The target was the transferrin-binding protein B C-lobe/N-lobe beta barrel domain-containing protein from Rhodobacterales.

Target sequence: MNFIKTLIAGTGLFAVAACGGSNSGSDEFVVSSGVLEEVELPSGDDYAELPSVLKGLVNEFKDLNELNVATVTVPSGSADYSGVLGFGVDDDAYLSGDLAMTANFDDLTFNGTYSNITGQSDEGEALTVIGSVPVATTIRNNGDKVTFDGAAVGDVTLAGAAYRFDANIDGAFGGTDGEVALAQVSGNIYDYAEQEYEEIDGLAMLEQD

Starting antibody Fv, numbered sequentially along each chain: VH: EVQLQQSGAELVKPGASVKLSCTASGFKFKKLYLHWVKQRPEQGLEWIGRIYLYNGNTKYDPKFQGKATITADTSSNSAYLQLSSLTSEDTAVYYCSRGLGNVGLDYWGQGTLVTVSA VL: DIQMTQSPSSLSASLGGKVTITCKASQDIRDILAWYQHKPGKGPRLLIHYATLLQPGIPSRFSGSGSGRDYSFSISNLEPEDIATYYCLQSYLNWTFGGGTKLEIK

Predicted complex (target, then binder):
């Protein structure tokens, strides 16, 4: 599963048909407008191979991204957000869980916890996940959007084995007052037993409580 | 087997620019970060910046903003550090390194010496 | 900007002995800290990541500890190949090396 390819210049493709389904095979579908620009989402065969929970995530992420304007003015005060982070681990597994985060727009922080993580092997077998991961990001105004970037780093147990989740979070706020937050997720998961890293990519979406 | 091979030493004049290269073998540039690190003579290590090779996103330490430009070319498995408006403060060894998420710089190049001399 | 204070700047110790190096951050860095060995003519070598986790292939006589703002790195049973300069690196939100510790063995 590959979520990210940047076709810089900020304008990539015009609003391609969101239901672009005409692409077959190794499909990634570029969304060039909305809260995040140049986001590649799975489509065609790549989408069809996703487990139901990640199909749901992709669909809701696309809707939130397209239906909201980018937030261009940093809000004031603080707000709580709830949402979901879902990701694939190379070719081996798919995971998703809950995000609970608090934006402090006066301090420019957007921090929280990734928890209640569940997983599924690429063959459809449920994977037991134990643990939660702290999330820390900084809010920025990059001239035309209110963005956030940071990390989710922490240990989890996946199918009885110890792993370190180490993800970069790169996102933006949407809506006039930052009602939604959307992010691309990249990085790795470290297998302590095998002493190996596996690459991850995914999406996060949150709505203000 | 995993290696980052850096370009050779540079002797350059003040005010010029230089472009250093770092070529990977034993893995592909895709979903990983490449970092550049500076070490002046008898000084410590300084982080310059990084590039996410999958999408080209860069991040820089503020003191190198405008001084350094990091790029990559996945077709040649190479990354580049360009330094502009060179001064004697830029005389240093420059390392490239592979990043593992937010913490690990686990493979390092051998370093490239840049000497800025009138 | 997170500042890192690494102490001491140099050390001298005997073979078979033990040394300890510290790094202090200006704010909580959530254990997102690594330790490196650097020898002249080579790139730095990652020893420890996430404050306490030994990188594969690194001997267990190297260790890391600490949390929050205060971190320590130790080498026990010092060997001649341990002559090097050692650095911490914090990477919570931004990236900052400590000033380094030059280790000599007498």
């Amino acid at each position: 599963m590959n979520f990210i390819k940047t076709l810089i210049a900020g304008t990539g493709l015009f609003a391609v048909a969101a239901c672009g389904g005409s692409n077959s095979g190794s499909d990634e579908f570029v969304v060039s407008s909305g809260v995040l620009e140049e986001v590649e989402l799975p489509s065609g065969d790549d989408y069809a191979e996703l487990p139901s929970v990640l199909k749901g995530l992709v669909n809701e992420f696309k809707d939130l991204n397209e239906l909201n304007v980018a937030t261009v003015t940093v809000p004031s005060g603080s707000a709580d957000y709830s949402g979901v982070l879902g990701f694939g681990v190379d070719d081996d597994a798919y995971l998703s869980g809950d995000l609970a985060m608090t934006a402090n727009f006066d301090d420019l922080t957007f921090n929280g916890t990734y928890s209640n993580i569940t997983g599924q092997s690429d063959e459809g077998e449920a994977l037991t996940v134990i643990g939660s991961v702290p999330v820390a990001t900084t809010i920025r105004n990059n001239g035309d959007k209110v963005t956030f970037d940071g990390a989710a780093v922490g240990d989890v147990t996946l199918a009885g084995a110890a792993y370190r989740f180490d993800a970069n979070i790169d996102g933006a706020f949407g809506g006039t007052d930052g009602e939604v937050a959307l992010a691309q997720v990249s990085g790795n998961i470290y297998d302590y037993a095998e002493q190996e890293y596996e690459e991850i990519d995914g999406l996060a979406m949150l709505e203000q409580d | 087997e995993v290696q980052l091979q850096q370009s050779g030493a540079e002797l350059v004049k003040p005010g010029a620019s230089v472009k250093l290269s770092c070529t990977a073998s034993g893995f592909k540039f895709k979903k990983l970060y490449l970092h550049w690190v500076k070490q002046r003579p008898e000084q410590g290590l300084e982080w310059i910046g990084r590039i996410y090779l999958y999408n080209g996103n860069t991040k820089y330490d503020p003191k190198f903003q405008g001084k350094a430009t990091i790029t990559a070319d996945t077709s040649s498995n190479s990354a580049y550090l360009q330094l502009s408006s060179l001064t004697s403060e830029d005389t240093a060894v420059y390392y490239c390194s592979r990043g593992l998420g937010n913490v690990g710089l686990d493979y390092w190049g051998q370093g490239t010496l840049v000497t800025v001399s009138a | 900007d997170i500042q890192m204070t690494q102490s001491p700047s140099s050390l001298s110790a005997s073979l078979g002995g033990k040394v300890t190096i510290t790094c202090k951050a200006s704010q909580d860095i959530r254990d997102i800290l690594a330790w490196y060995q650097h020898k002249p003519g080579k790139g730095p070598r990652l020893l420890i990541h996430y404050a306490t986790l030994l990188q594969p292939g690194i001997p267990s006589r190297f260790s890391g500890s600490g949390s929050g703002r205060d971190y320590s790195f130790s080498i026990s049973n010092l060997e001649p190949e341990d002559i090097a300069t050692y650095y911490c690196l914090q990477s919570y939100l931004n990236w900052t090396f400590g000033g380094g510790t030059k280790l000599e063995i007498k």

All structures and outcomes here were computed, and none has been tested by experiment.

The first step combined heavy Y33K and G101N. Heavy Y33 had hydrogen-bonded to target N168 and S186 and packed against N168, while heavy G101 only grazed target D166, N168 and N188. The pair was predicted to impair binding severely, and the starting design remained the template. The variant had no reliable pose, so either the lost ring or the added bulk could have been responsible.

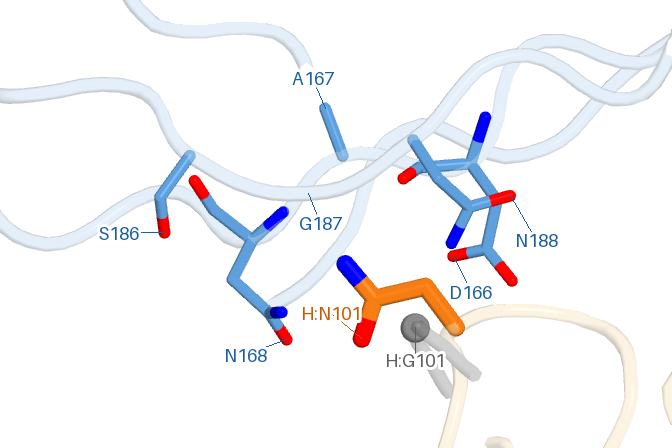
Heavy G101N laid onto the template's pose near target D166, N168 and N188, with the old side chain gray, the new one orange and target residues blue. Each close-up shows one of several predicted models, with close polar atoms joined by dashes; only those that persist from model to model count as bonds in the text.

The second step made heavy G101R alone, at the same lightly touching CDR-H3 glycine. Predicted binding was greatly impaired, and no dependable placement emerged. Glycine takes little room and permits backbone angles that other residues resist, so its sparse contacts may have reflected a tight fit or a special loop shape.

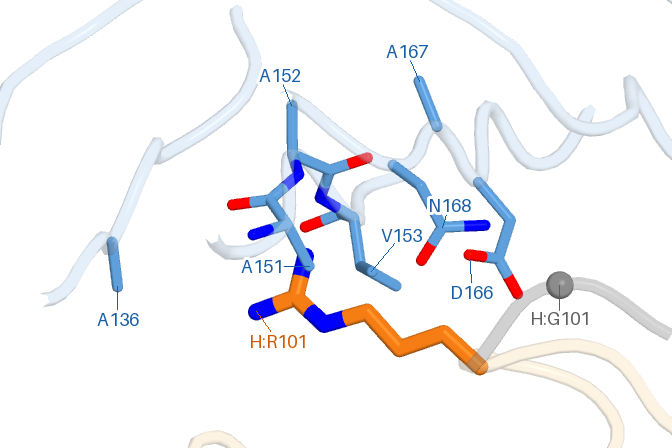
Heavy G101R laid onto the template's pose near target V153, D166 and N168.

Heavy R50W and light Y50F came next. The arginine, in CDR-H2, had brushed target N168. The tyrosine, in CDR-L2, had packed against target R164 and D166 and hydrogen-bonded to D166. Together the substitutions were predicted to impair binding, and the pose became uncertain. Both made a polar region greasier, removing a charge and a hydroxyl, but their effects could not be separated.

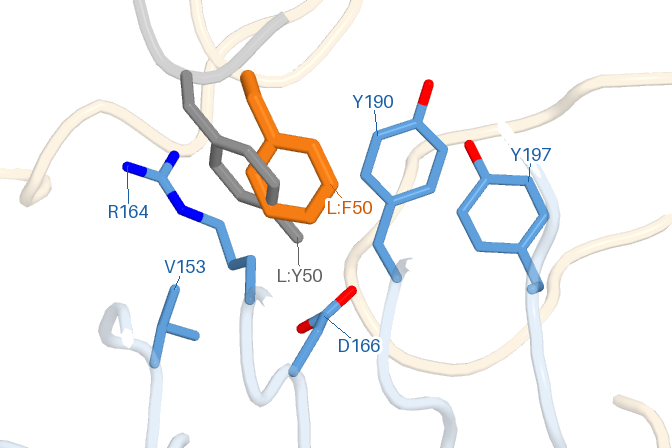
Light Y50F with target V153, R164 and D166.

The fourth step paired heavy G101L, beside target D166, N168 and N188, with light Y92I, whose CDR-L3 ring had rested on target A136. A large impairment of binding was predicted. With no trustworthy pose, crowding by the leucine and loss of the flat aromatic surface both remained possible causes.

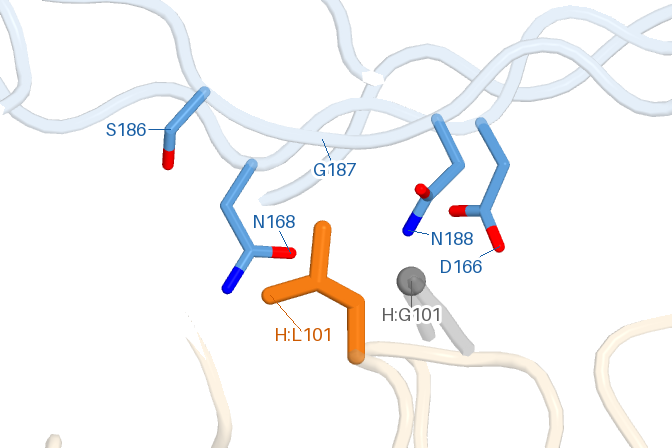
Heavy G101L with target D166, N168 and N188.

Light L93Y altered the neighboring CDR-L3 leucine, which had also packed on target A136. This single substitution was predicted to impair binding sharply. No convincing complex formed in the model, suggesting that this template could not accommodate the ring, its hydroxyl, or both.

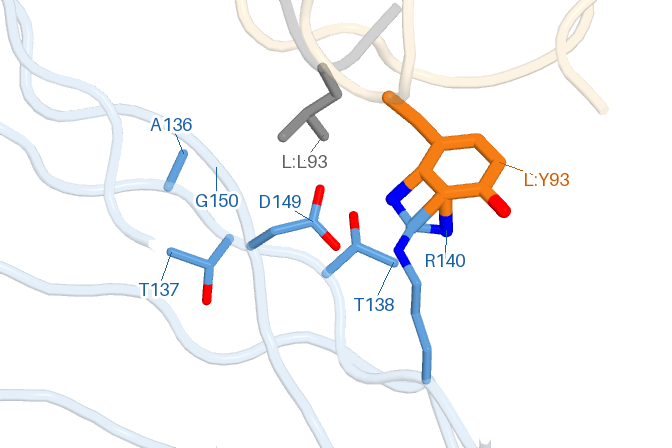
Light L93Y with target A136, T138 and R140.

In the sixth step, heavy G101R returned alongside heavy N57D. The CDR-H2 asparagine had made no lasting target contact, and the glycine still lay lightly against target D166, N168 and N188. Binding was again predicted to be badly impaired, with the pose unresolved. Since the arginine had done comparable harm alone, little could be learned about the aspartate.

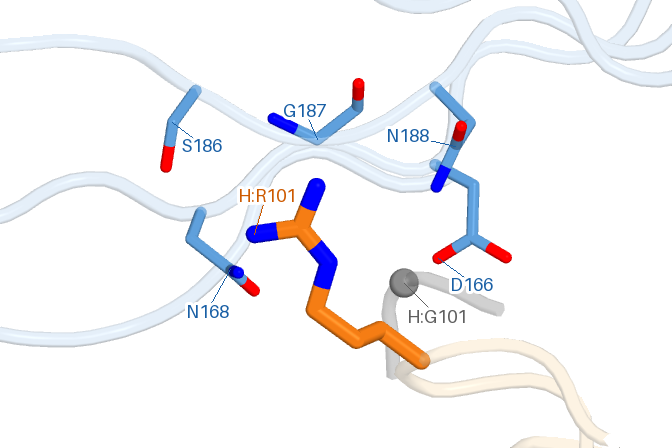
Heavy G101R with target D166, N168 and N188.

Heavy K31M was then combined with light L93H. The CDR-H1 lysine had formed a salt bridge with target D201, hydrogen-bonded to the backbone of M1, and both bonded to and packed against N2. The leucine had lain on target A136. The prediction was a major impairment of binding, without a settled pose. Methionine cannot form a salt bridge and histidine is more polar than leucine, so either could have contributed.

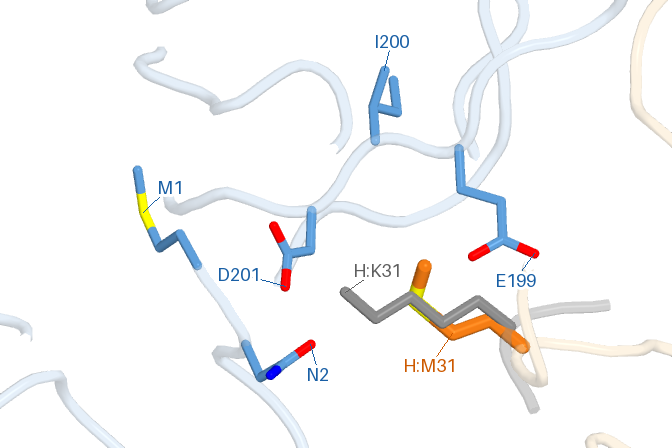
Heavy K31M laid onto the template's pose near target M1, N2 and D201.

The eighth step joined heavy Y54E to heavy G101Y. The CDR-H2 tyrosine had packed on target I4 and hydrogen-bonded to its backbone, while the glycine skimmed target D166, N168 and N188. These substitutions were predicted to impair binding, and the variant could not be placed with confidence. Besides filling the glycine's position, they brought a negative charge toward an acidic target, which may have added repulsion.

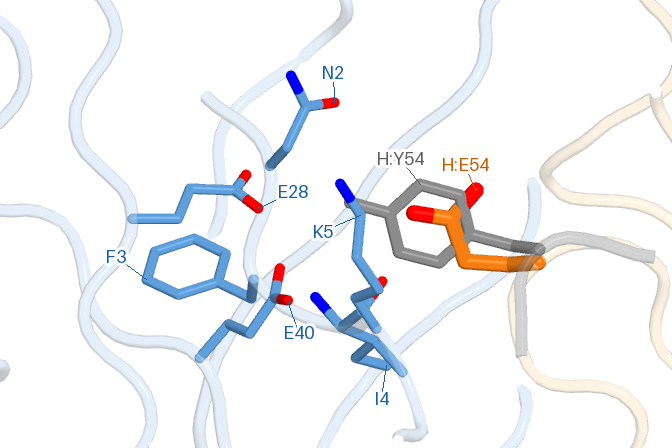
Heavy Y54E laid onto the template's pose near target I4, K5 and E40.

Light Y50K, made alone, replaced the ring that packed on target R164 and D166 and hydrogen-bonded to the latter. It was predicted to impair binding heavily and gave no reliable pose. Lysine could in principle pair with D166, but it lacks a broad packing face and would carry positive charge toward R164.

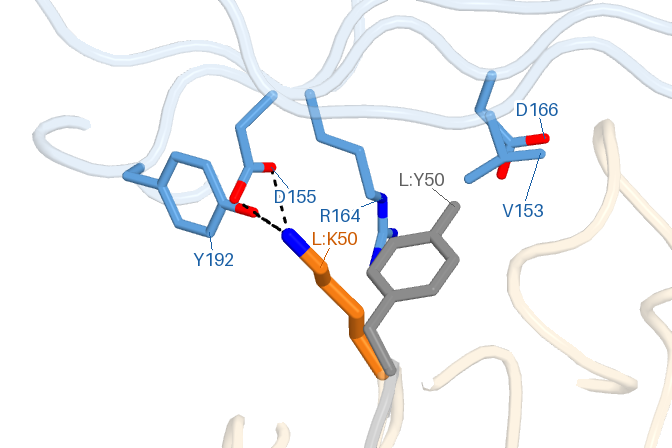
Light Y50K with target R164 and D166.

The tenth step shortened CDR-L2 side chains through light Y50T and L53V. The tyrosine had covered target R164 and D166, and the leucine had packed on target Y192. Predicted binding was strongly impaired, and the pose was again indeterminate. The shorter, branched residues may not have reached their partners. As phenylalanine had also featured in a poorer variant, the evidence at light position 50 leaned toward tyrosine itself.

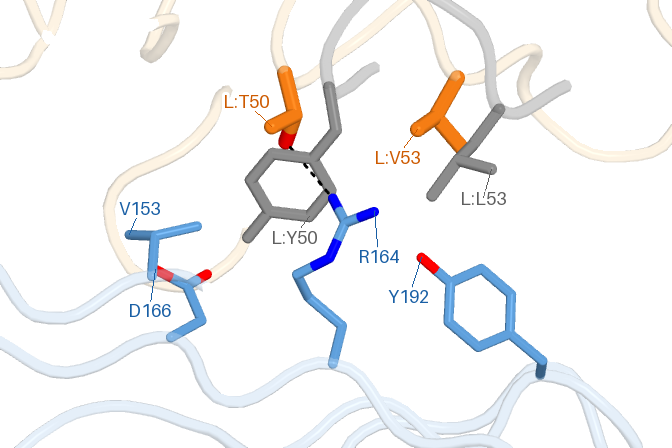
Light Y50T and L53V with target R164, D166 and Y192.

Heavy N102R and light L93F followed. The CDR-H3 asparagine had hydrogen-bonded to target D166 and N168, with its backbone also bonding to D166, and the leucine had packed on target A136. This pair was predicted to improve binding greatly and became the template.

Heavy R102 kept the backbone bond, packed along target G150, A151 and N168, and formed a salt bridge with D149. Light F93 lay on target T138. The pose shifted, parting light H49 from target Y190 and light Y50 from D166. Arginine plausibly suited this site because its long stem could lie over small residues while its tip reached an acid. Neither substitution could claim the gain alone, and the contrast with L93Y might have reflected either the absent hydroxyl or the shifted pose.

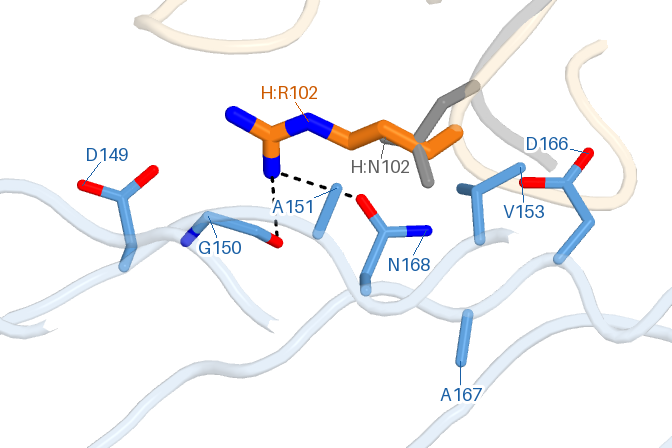
Heavy N102R with target D149, G150, A151, D166 and N168.

The twelfth step applied heavy Y54S and G101N to this template. The tyrosine now only grazed target K5 and E40, and the glycine brushed target D166, N168, G187 and N188. A steep impairment of binding was predicted, with no dependable pose. The faint contacts did not explain so large an effect, although a constraint on the glycine would have fitted the earlier steps.

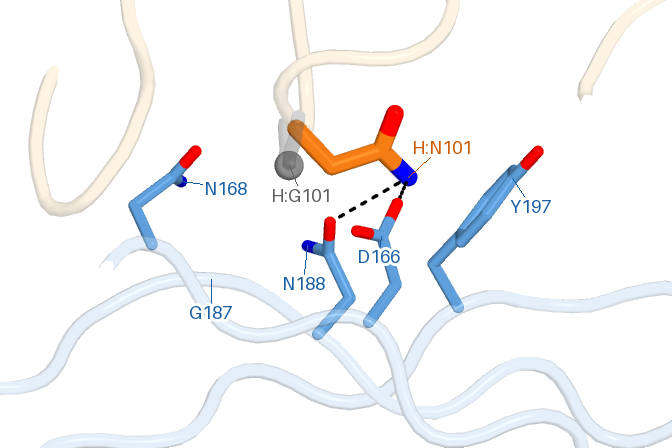
Heavy G101N with target D166, N168, G187 and N188.

Next came heavy G101D and V103W, on either side of heavy R102. The glycine had the same light contacts, and the valine's backbone had hydrogen-bonded to target D166. The combination was predicted to impair binding severely, leaving the pose undefined. Aspartate might have repelled target D166, and either larger side chain could have distorted CDR-H3.

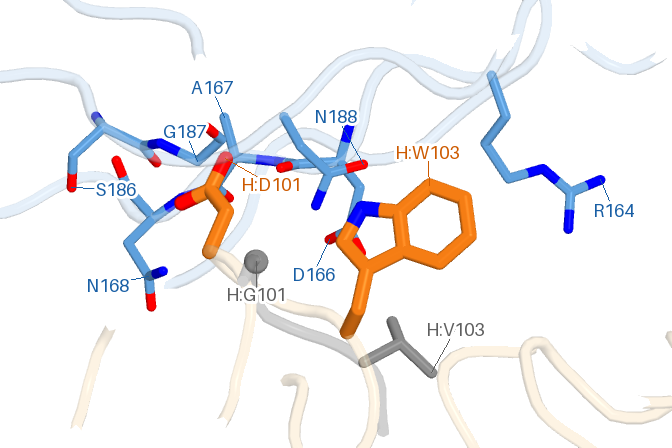
Heavy V103W and G101D laid onto the template's pose near target R164, D166 and N168.

Light R30Y changed a CDR-L1 arginine that had no persistent contact with the target. It was predicted to improve binding and was carried forward. The tyrosine hydrogen-bonded to target N111 and packed on A136, and as the pose shifted, light I32 came to rest on target A151. The gain belonged to this substitution alone, probably because a ring could cover the small alanine while its hydroxyl reached a polar neighbor.

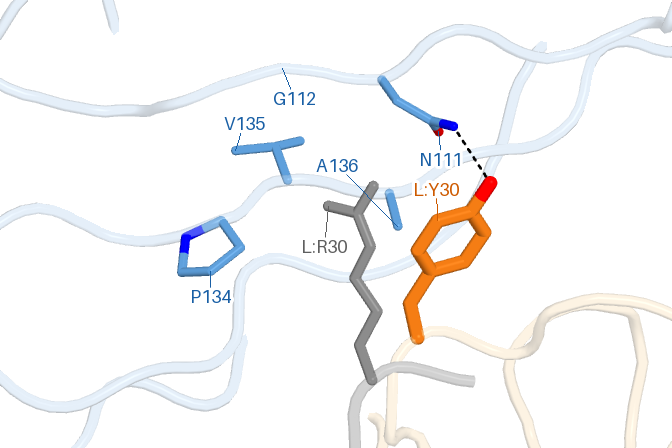
Light R30Y with target N111, P134 and A136.

The fifteenth step combined heavy F29K with the reversion heavy R102N. The CDR-H1 phenylalanine had no steady target partner. The arginine had bridged to target D149, packed on G150, A151 and N168, and hydrogen-bonded to N168 and, through its backbone, D166, though it sat near the like charge of R140. Binding was predicted to be greatly impaired, and no credible pose remained. This was consistent with an important role for the arginine, but the lysine might also have disturbed CDR-H1.

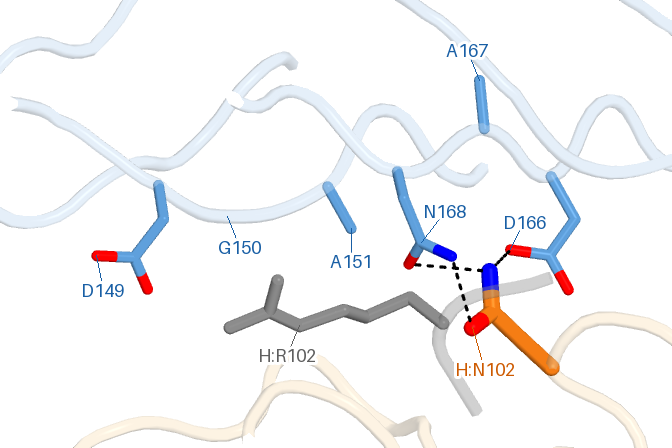
Heavy R102N with target D149, A151, D166 and N168.

Heavy K59H was then paired with light D31N. The CDR-H2 lysine had formed salt bridges with target D149 and D170, whereas the CDR-L1 aspartate had no stable contact. The model predicted improved binding, and the variant became the template.

Heavy H59 packed on target D149, and light N31 still made no steady contact. In the shifted pose, heavy F29 packed on target N188 and E198, and heavy Y33 hydrogen-bonded to D170, while heavy Y33 and Y52 both left target S186. These new contacts may have outweighed the lost salt bridges, or removing a negative charge may have helped against an acidic target. The step did not distinguish the two.

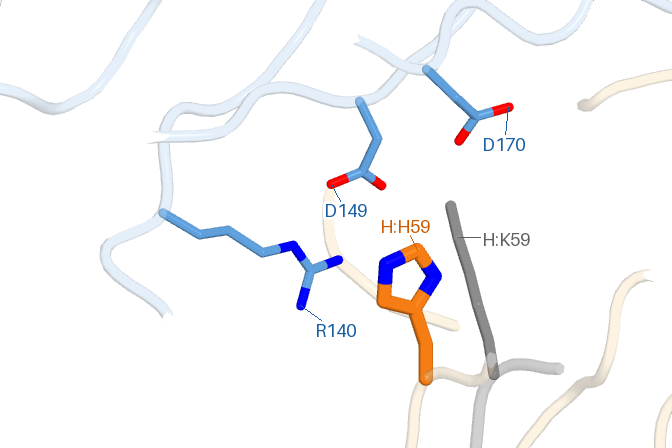
Heavy K59H with target R140, D149 and D170.

That template was the best design overall, carrying heavy K59H and N102R and light R30Y, D31N and L93F. It was predicted to bind far better than the start, with a confidently modelled interface.

Final design: VH: EVQLQQSGAELVKPGASVKLSCTASGFKFKKLYLHWVKQRPEQGLEWIGRIYLYNGNTHYDPKFQGKATITADTSSNSAYLQLSSLTSEDTAVYYCSRGLGRVGLDYWGQGTLVTVSA VL: DIQMTQSPSSLSASLGGKVTITCKASQDIYNILAWYQHKPGKGPRLLIHYATLLQPGIPSRFSGSGSGRDYSFSISNLEPEDIATYYCLQSYFNWTFGGGTKLEIK

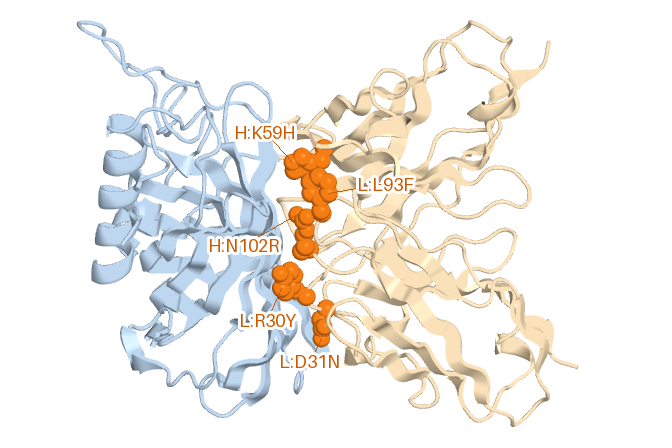
The whole final complex, with the target pale blue, the binder pale orange and side chains that differ from the start as orange spheres.

The predictions favored a binder that lay across the target's strands with CDR-H3 at the center. There they preferred a long, positive side chain at heavy 102, reaching over target G150 and A151 to D149, and glycine at heavy 101, whose backbone finally hydrogen-bonded to target N168. Heavy Y33 and R50 supplied polar partners for target N168 and D170. In CDR-H1, heavy K28 and K31 met target E196 and D201, and heavy F29 packed on N188 and the stretch from Y197 to E199. These surrounding roles rested on modelled contacts and combined substitutions.

On the light chain, the predictions favored aromatic rings over the target's small side chains: Y30 and Y92 at A136, F93 at T138, and Y50 at V153. Light Y30, able both to pack and to hydrogen-bond to target N111, had the clearest individual support. The predictions argued against any tested side chain at heavy 101, against replacing light Y50, and against tyrosine at light 93, at least in the starting design. They did not require every salt bridge to be kept, since the design with histidine at heavy 59 fared better without those of the lysine.